The target is a DUF7689 domain-containing protein from bacteria.

Target sequence: MESLVEVFGGLDYEPCGNNGLESGFEKIALYERDGRFEHAALQTSTGRWRSKMGEGPVIEHPSPESLADGMYGNPTILMRRRRG

Starting nanobody, numbered sequentially rather than by an antibody scheme: QVQLQESGGGLVQAGSSLRLACAATGSVSDLLVSGWYRQAPGKQRGMVAIINANGITDYADSVKGRFTISRDNAKNTVYLQMNSLKPEDTATYYCHALYLEEDGGELGLASYWGQGTQVTVSS

Predicted complex (target, then binder):
Amino acid sequence: MESLVEVFGGLDYEPCGNNGLESGFEKIALYERDGRFEHAALQTSTGRWRSKMGEGPVIEHPSPESLADGMYGNPTILMRRRRG
Amino acid sequence: QVQLQESGGGLVQAGSSLRLACAATGSVSDLLVSGWYRQAPGKQRGMVAIINANGITDYADSVKGRFTISRDNAKNTVYLQMNSLKPEDTATYYCHALYLEEDGGELGLASYWGQGTQVTVSS
């Protein structure tokens, strides 16, 4: 996961501790299963979150934790960057 | 939709080189992060190398200096150049790509995994 944090840092993301909607920012949640990266979810304009695995359906969910322990693993890291 | 196809695996002797390719086809959008992961029998899948949209990379300690990840944006293909291969590198290698995709007027992230290519390194 540290490697993923560094690589997303190269896209101007920074760690954050708040999953709430912040004006001017976009947020992602990084999921891991057994210490391995699986997926990232993106916060929408309304503060909900979107996740998609392959050709599966887009899932819109109220928080990163609402998909915990599923096919995506657990949301362990939040990051944010400024919207362009 | 995006489909990922790995290629370039095979059986080689220790000290040899291989180049894996992960070609993305379909409705390709903005790639944020991609990478190679590997799983040996009886082991958990582990990160090998990752690359972001700006070309920033990172590697597992066990492959640093021997493996190089790169991307050809024109071909939507991510490569893993594997040099000085060791028997410990024997695994199924999977590619992963994380895309920024629009659906219903909203952006989201979509993860895609390839089906894997076998790399076997004999001593």

All structures and binding outcomes here are computed predictions, and none has been measured.

## Step 1

Against the starting design, the current lead, L32D+A53D+L98F is predicted to bind worse. In the lead, Leu32 (CDR1) and Ala53 (CDR2) graze target Leu11, while Leu98 (CDR3) rests against target Phe8 and Ala40. The variant has no reliable modelled pose. Placing carboxylates beside a nonpolar surface could be costly, as could crowding at position 98, but the effects cannot be separated.

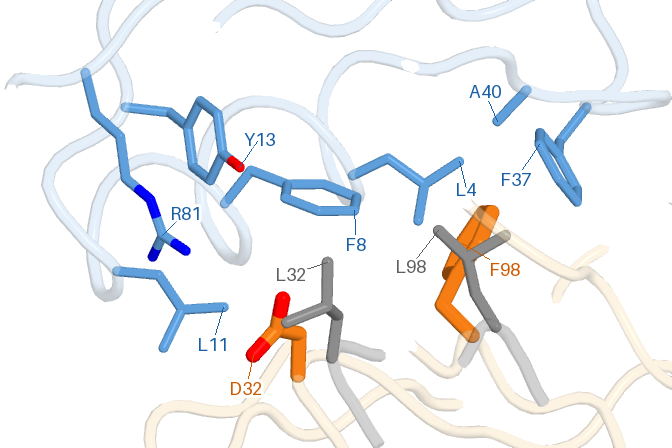
L98F and L32D near target Phe8, Leu11, Phe37 and Ala40, with old side chains gray, new ones orange and target residues blue. The close-ups each come from a single predicted structure, whose polar contacts are dashed; the description keeps to bonds found in a majority of the models.

## Step 2

Once I56V+D103E+G108F is made, the binder is expected to grip the target more tightly than the current lead does. In CDR3, Gly108 only skims target Leu42 and Arg50, whereas Phe108 lies against target Arg50, Lys52 and Val58. An aromatic ring suits the long aliphatic stems and positive charges of arginine and lysine, making this a plausible source of the gain. Glu103 gives up the salt bridge and backbone hydrogen bond that Asp103 makes to target Arg50, and CDR2 position 56 remains peripheral. All three edits are carried forward.

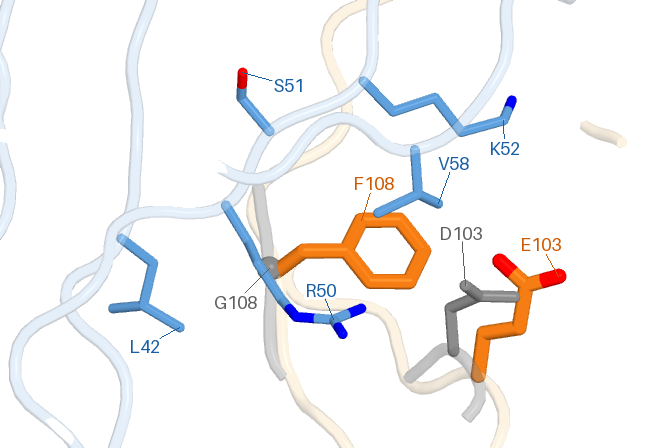
G108F and D103E beside target Arg50, Lys52 and Val58.

## Step 3

Should V33A+F108H be made, recognition of the target is predicted to deteriorate. Binder Val33 in CDR1 sits against Val7 and Phe8 of the target helix, which alanine hardly reaches. His108 keeps the same neighbours as phenylalanine but is more polar. Reduced nonpolar burial at either site may outweigh a new salt bridge between binder Glu101 and target Lys52.

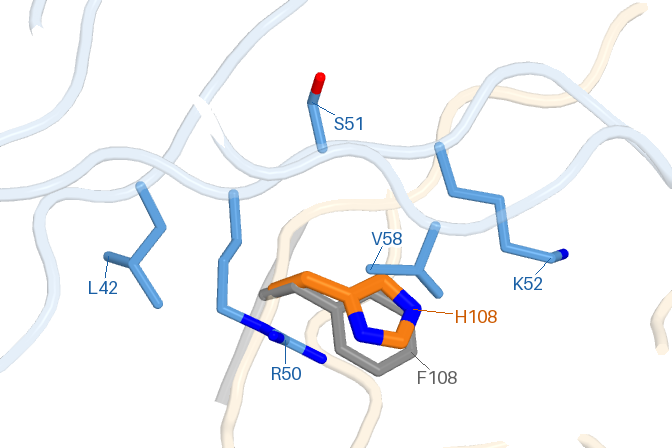
F108H beside target Arg50, Lys52 and Val58.

## Step 4

For N52H+E101Q+L107Y, the predicted binding outlook is strongly negative. Binder Asn52 in CDR2 hydrogen-bonds to the backbone of target Val7 and nestles against Val7 and Leu11, whereas CDR3 residues Glu101 and Leu107 make only marginal contact. The variant cannot be placed with confidence. A histidine ring may be too large for the site at 52, though the other edits could contribute.

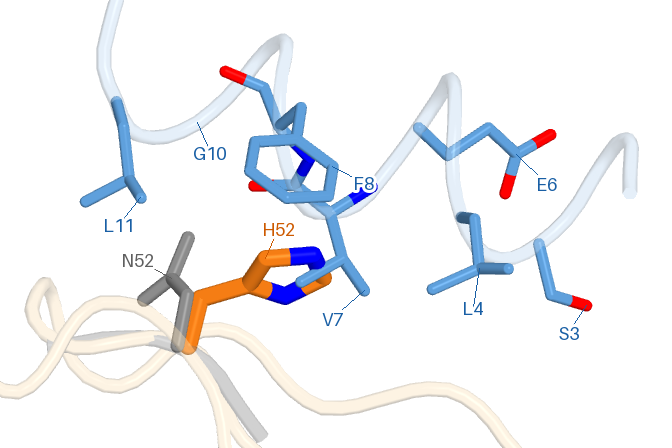
N52H laid onto the lead's pose, near target Val7, Gly10 and Leu11.

## Step 5

The predicted outcome of V33Y is essentially no change in affinity. Tyrosine keeps the contact with target Phe8 and exchanges target Val7 for Leu4 and Phe37. Elsewhere, binder His96 gains a hydrogen bond to the backbone of target Glu38, while framework Arg45 loses its salt bridge to that residue. The nonpolar patch appears to accept a larger ring, with gains and losses cancelling. Val33 stays.

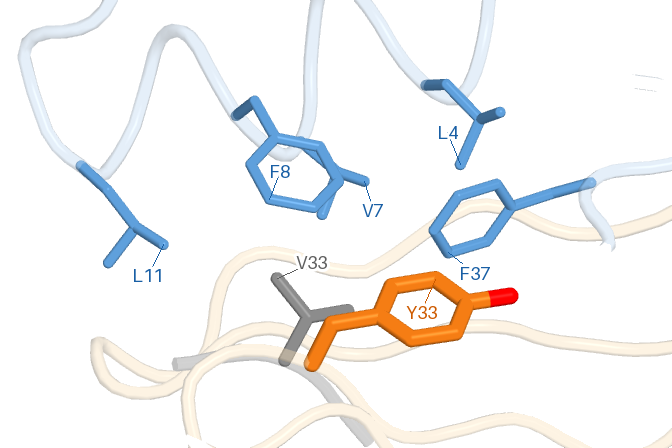
V33Y among target Leu4, Val7, Phe8 and Phe37.

## Step 6

Relative to the current lead, N54L+F108T is predicted to bind far worse. Leucine cannot reproduce the hydrogen bond from CDR2 Asn54 to the backbone of target Gly10, and threonine offers much less surface than Phe108 to target Arg50, Lys52 and Val58. Weakening both sites together may account for the result, but no dependable pose is available to check this.

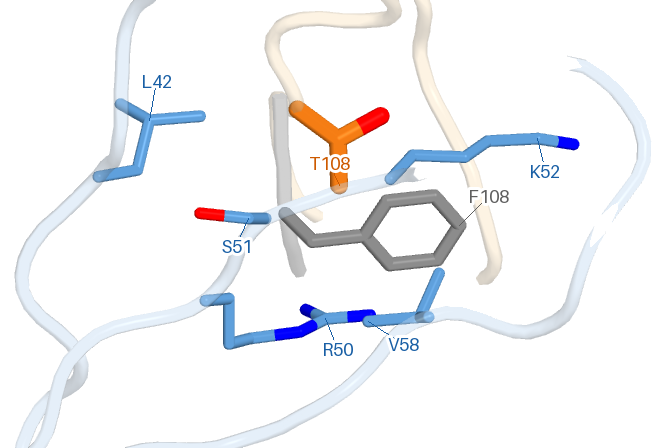
F108T near target Arg50, Lys52 and Val58.

## Step 7

With I50T+T57L+L107M, the binder is expected to hold the target more loosely than the current lead does. Ile50 in CDR2 covers Ser3, Leu4 and Val7 of the target helix, while the smaller, more polar threonine only brushes Val7. Binder Asp58 also loses its hydrogen bond to target Ser3. Leu57 finds no stable partner and Met107 stays marginal, so poorer coverage of the helix is the likeliest explanation.

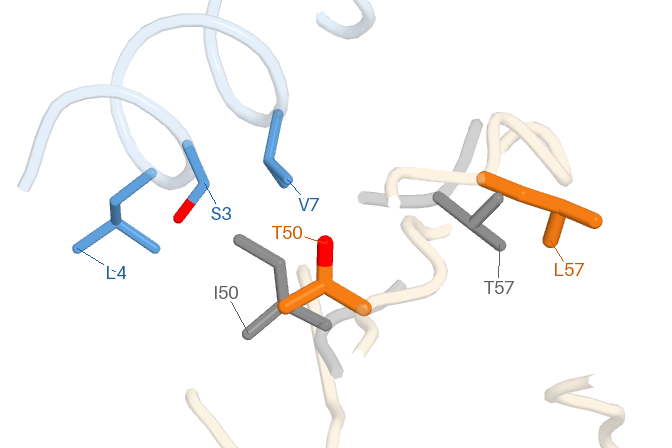
I50T and T57L beside target Ser3, Leu4 and Val7.

## Step 8

If L32D+N52K+E101K is made, modelled recognition of the target deteriorates sharply. No trustworthy pose emerges. Lysine at binder position 52 would put a long, charged chain where asparagine fits against target Val7 and Leu11. Asp32 would add charge near the same leucine, and Lys101 could repel target Lys52. Any of these may contribute.

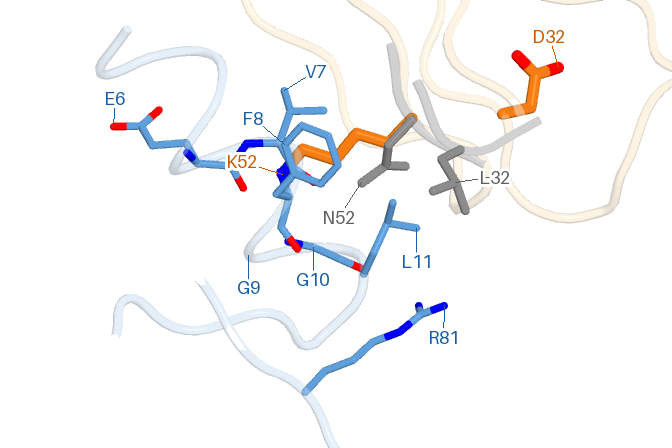
N52K and L32D laid onto the lead's pose, near target Val7, Phe8 and Leu11.

## Step 9

The computed binding outlook for N52W+E106Y+F108Y is strongly negative. In the lead, binder Glu106 and Phe108 both lean on target Arg50, and the variant's own contacts cannot be modelled reliably. Tryptophan is another enlargement of binder Asn52, after histidine and lysine, to accompany a large predicted loss. This suggests limited room against the target helix, although none of these edits is tested alone.

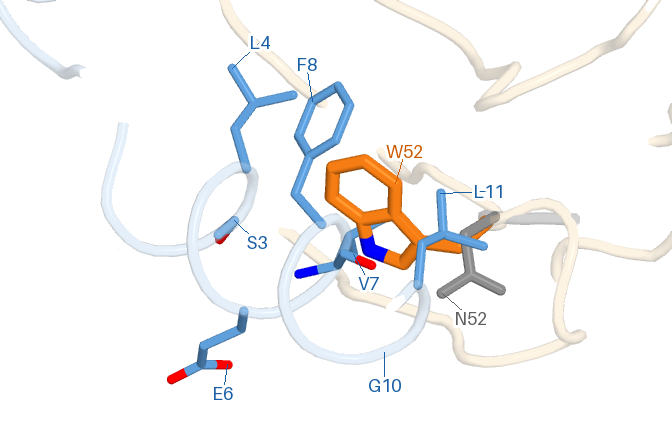
N52W laid onto the lead's pose, near target Val7, Gly10 and Leu11.

## Step 10

For N54D+H96I+L98E, the prediction is a loss of affinity. Binder Asp54 lacks the side-chain donor that asparagine offers to the backbone of target Gly10. In CDR3, Ile96 loses the contact that histidine makes with target Phe37, and Glu98 moves from target Phe8 and Ala40 to Phe37, placing charge on a nonpolar surface. The salt bridge from binder Arg45 to target Glu38 also disappears, so the damage is probably shared.

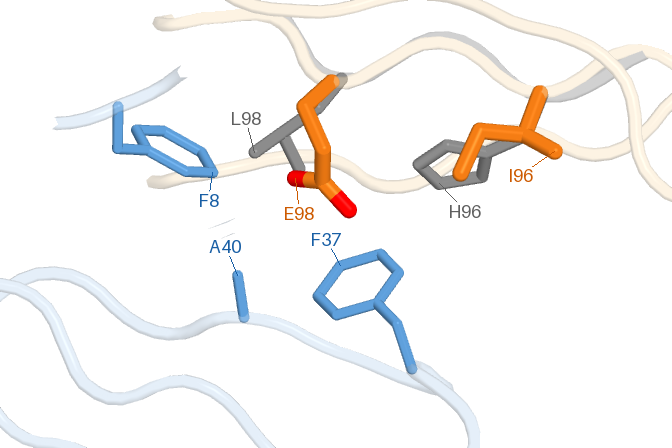
L98E and H96I near target Phe8, Phe37 and Ala40.

## Step 11

Compared with the current lead, E103D is predicted to be equivalent. Restoring the original aspartate replaces a faint contact with target Val58 by a backbone hydrogen bond to target Arg50, and binder Glu106 gains a similar bond. Either acid appears acceptable, which points to G108F or I56V as the source of the gain in step 2. Glu103 is retained.

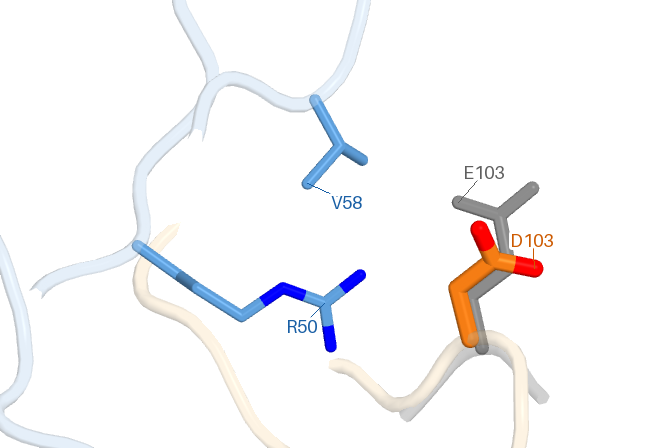
E103D near target Arg50 and Val58.

## Step 12

Once L98D+F108L is made, the binder is expected to grip the target far more loosely than the current lead does. Its placement becomes uncertain. Aspartate would put a short, charged group where binder Leu98 meets target Phe8 and Ala40, and Leu108 removes the ring beside target Arg50 and Lys52. The starting design docks with only glycine at 108, so position 98 is the stronger suspect.

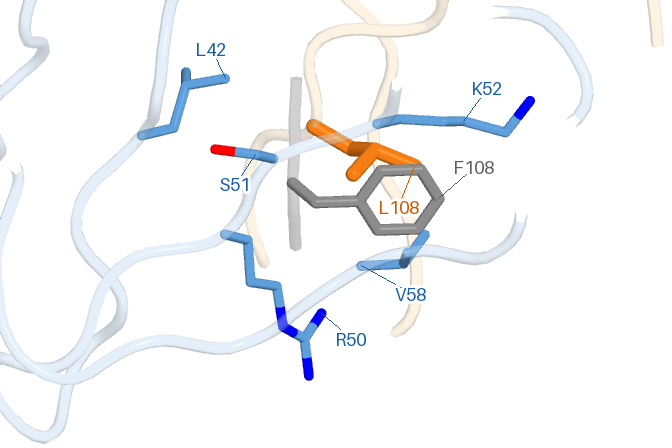
F108L beside target Arg50, Lys52 and Val58.

## Step 13

Should N54D+L109F be made, recognition is predicted to weaken. Binder Asp54 again loses the hydrogen bond to target Gly10. Phe109 in CDR3 retains leucine's contacts with Ile28, Ala40, Ala41 and Leu42 on the target strands, along with its backbone pairing to target Lys52. The missing hydrogen bond is the clearer defect, though the ring could also fit less comfortably.

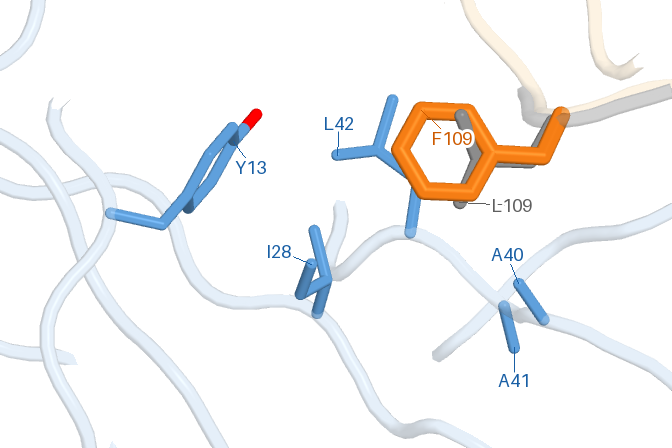
L109F among target Ile28, Ala40, Ala41 and Leu42.

## Step 14

The predicted binding outlook for F108G+S111M is neutral. Returning binder position 108 to glycine removes the ring's contacts with target Arg50, Lys52 and Val58. In CDR3, Met111 keeps serine's backbone hydrogen bonds to target Lys52 and Gly54, and reaches beyond target Met53 to Phe37, Glu38 and His39. The added burial may offset the lost ring. Neither edit is kept.

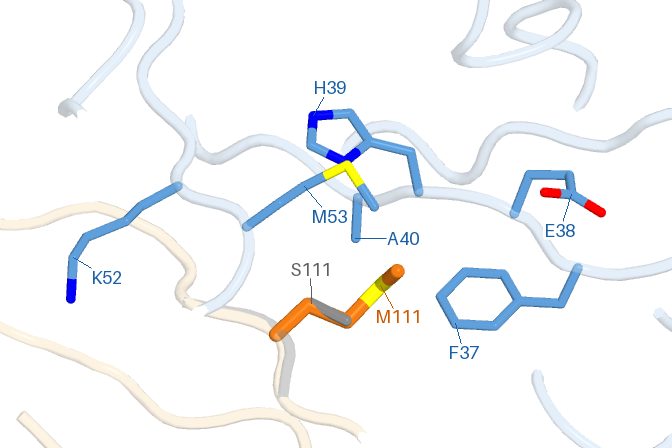
S111M near target Phe37, Glu38, His39 and Met53.

## Step 15

The computed outcome of L32I+E106I is reduced affinity. Binder Ile32 gains contact with target Phe8, and Ile106 still lies against target Arg50, so the contacts alone do not explain the decline. One possibility is that the glutamate's negative charge suits the neighbouring arginine better than a hydrocarbon does.

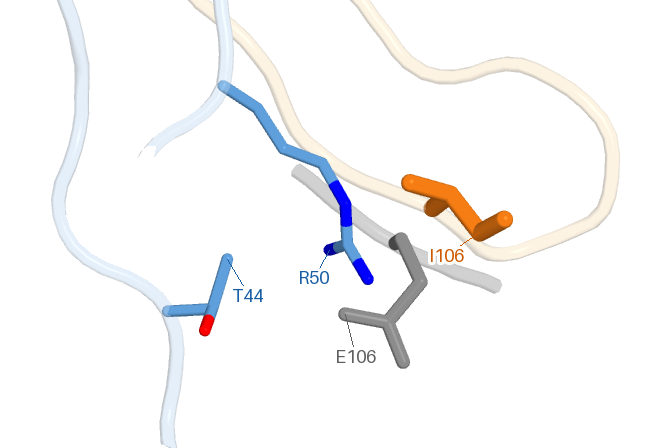
E106I beside target Thr44 and Arg50.

## Step 16

Against the current lead, E106Y+A110G is predicted to bind worse. Binder Tyr106 maintains contact with target Arg50 but, like isoleucine, lacks a complementary charge. Gly110 removes the methyl group that CDR3 rests on target Lys52 and may loosen the backbone there. Either change could be responsible.

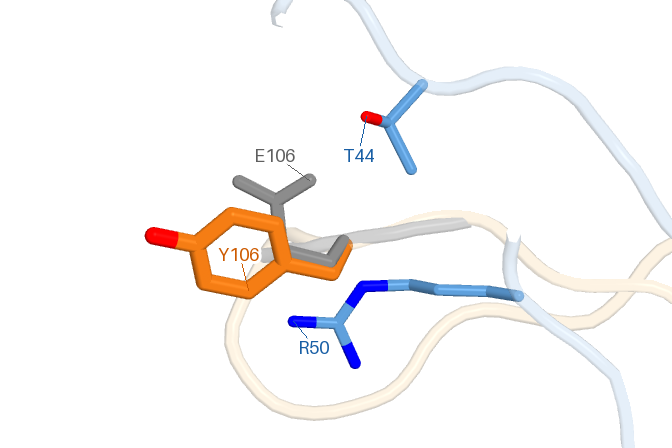
E106Y beside target Thr44 and Arg50.

## Step 17

With L109V+S111G, the binder is expected to hold the target more tightly than the current lead does. Val109 keeps target Ala40, Ala41 and Leu42 but falls short of Ile28, and Gly111 gives up contact with target Met53. Both preserve their backbone hydrogen bonds. Binder Leu98 now also meets target Phe37, and binder Glu106 bonds to the backbone of target Ser45. Smaller side chains may let CDR3 settle better, and valine favours strand geometry, but neither edit is isolated. Both are carried forward.

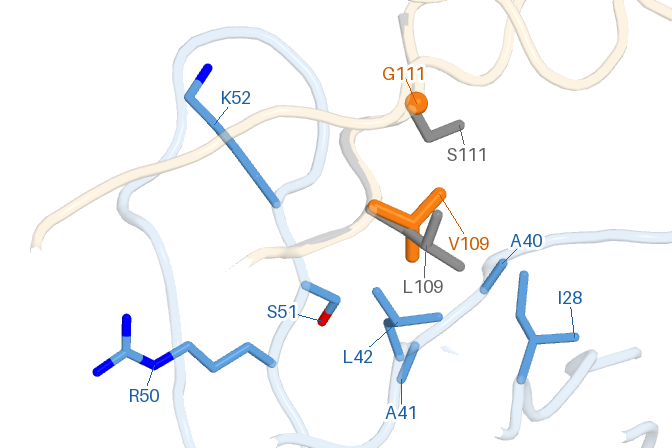
L109V and S111G near target Ile28, Ala40, Leu42 and Lys52.

## Step 18

If V109I is made, recognition of the target is predicted to improve. Isoleucine keeps valine's branching and its backbone pairing with target Lys52, while the extra carbon restores contact with target Ile28. Binder Glu106 loses its bond to target Ser45. Since this edit stands alone, fuller occupation of the nonpolar pocket is a reasonable explanation. Ile109 joins the current lead.

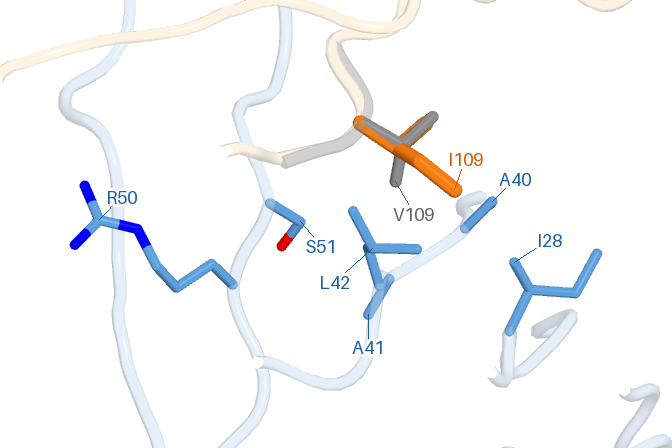
V109I among target Ile28, Ala40, Ala41 and Leu42.

## Step 19

For N52D+T57F+L107P, the predicted binding outlook is neutral. Binder Asp52 loses the hydrogen bond to target Val7 but sits against Val7, Gly10 and Leu11, suggesting that compact size matters more here than that bond. Phe57 remains peripheral. Pro107 contacts target Leu42 and forms a backbone hydrogen bond to target Arg50, which also gains a salt bridge from binder Glu103. These additions may mask a cost at 52. The edits are not kept.

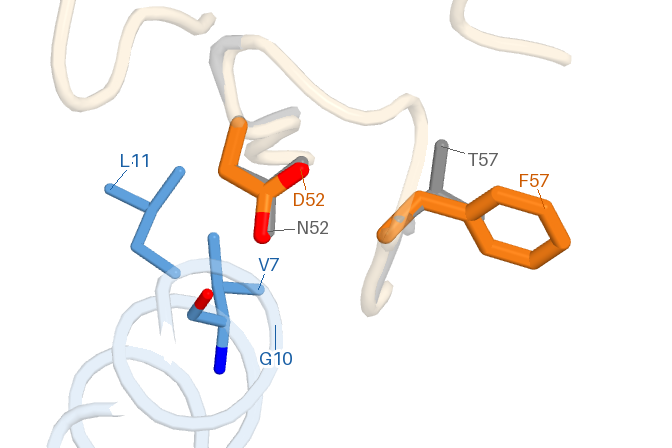
N52D and T57F near target Val7, Gly10 and Leu11.

## Final design and what the predictions favor

The best design is the lead from step 18, which carries I56V+D103E+G108F+L109I+S111G. It is predicted to bind far better than the starting nanobody, with a confidently modelled interface.

Final sequence: QVQLQESGGGLVQAGSSLRLACAATGSVSDLLVSGWYRQAPGKQRGMVAIINANGVTDYADSVKGRFTISRDNAKNTVYLQMNSLKPEDTATYYCHALYLEEEGGELFIAGYWGQGTQVTVSS

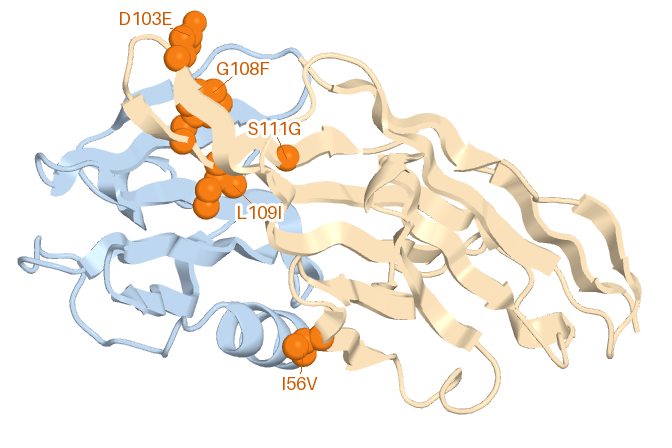
The final complex, with the target pale blue, the binder pale orange and side chains that differ from the start as orange spheres.

Along the target strands, the predictions favor a CDR3 that pairs its backbone with target Lys52 and Gly54 through positions 109 and 111. The clearest side-chain preference is isoleucine over valine at 109, reaching target Ile28 in the pocket lined by Ala40, Ala41 and Leu42. Glycine suffices at 111. The best design also sets phenylalanine at 108 against target Arg50, Lys52 and Val58, flanked by an acid at 106 and alanine at 110.

Along the target helix, the predictions favor nonpolar coverage of Leu4, Val7 and Phe8 by Ile50, Leu98 and either valine or tyrosine at 33. They also favor a compact residue at 52 and an asparagine at 54 that donates a hydrogen bond to the backbone of target Gly10. Binder His96 against target Phe37, Arg45 paired with target Glu38 and Asp58 bonded to target Ser3 support the interface.

The changes to avoid, all inferred from combined edits, are large side chains at 52, acids at 32 or 98, smaller residues at 33 or 50, and replacement of Asn54 or Glu106.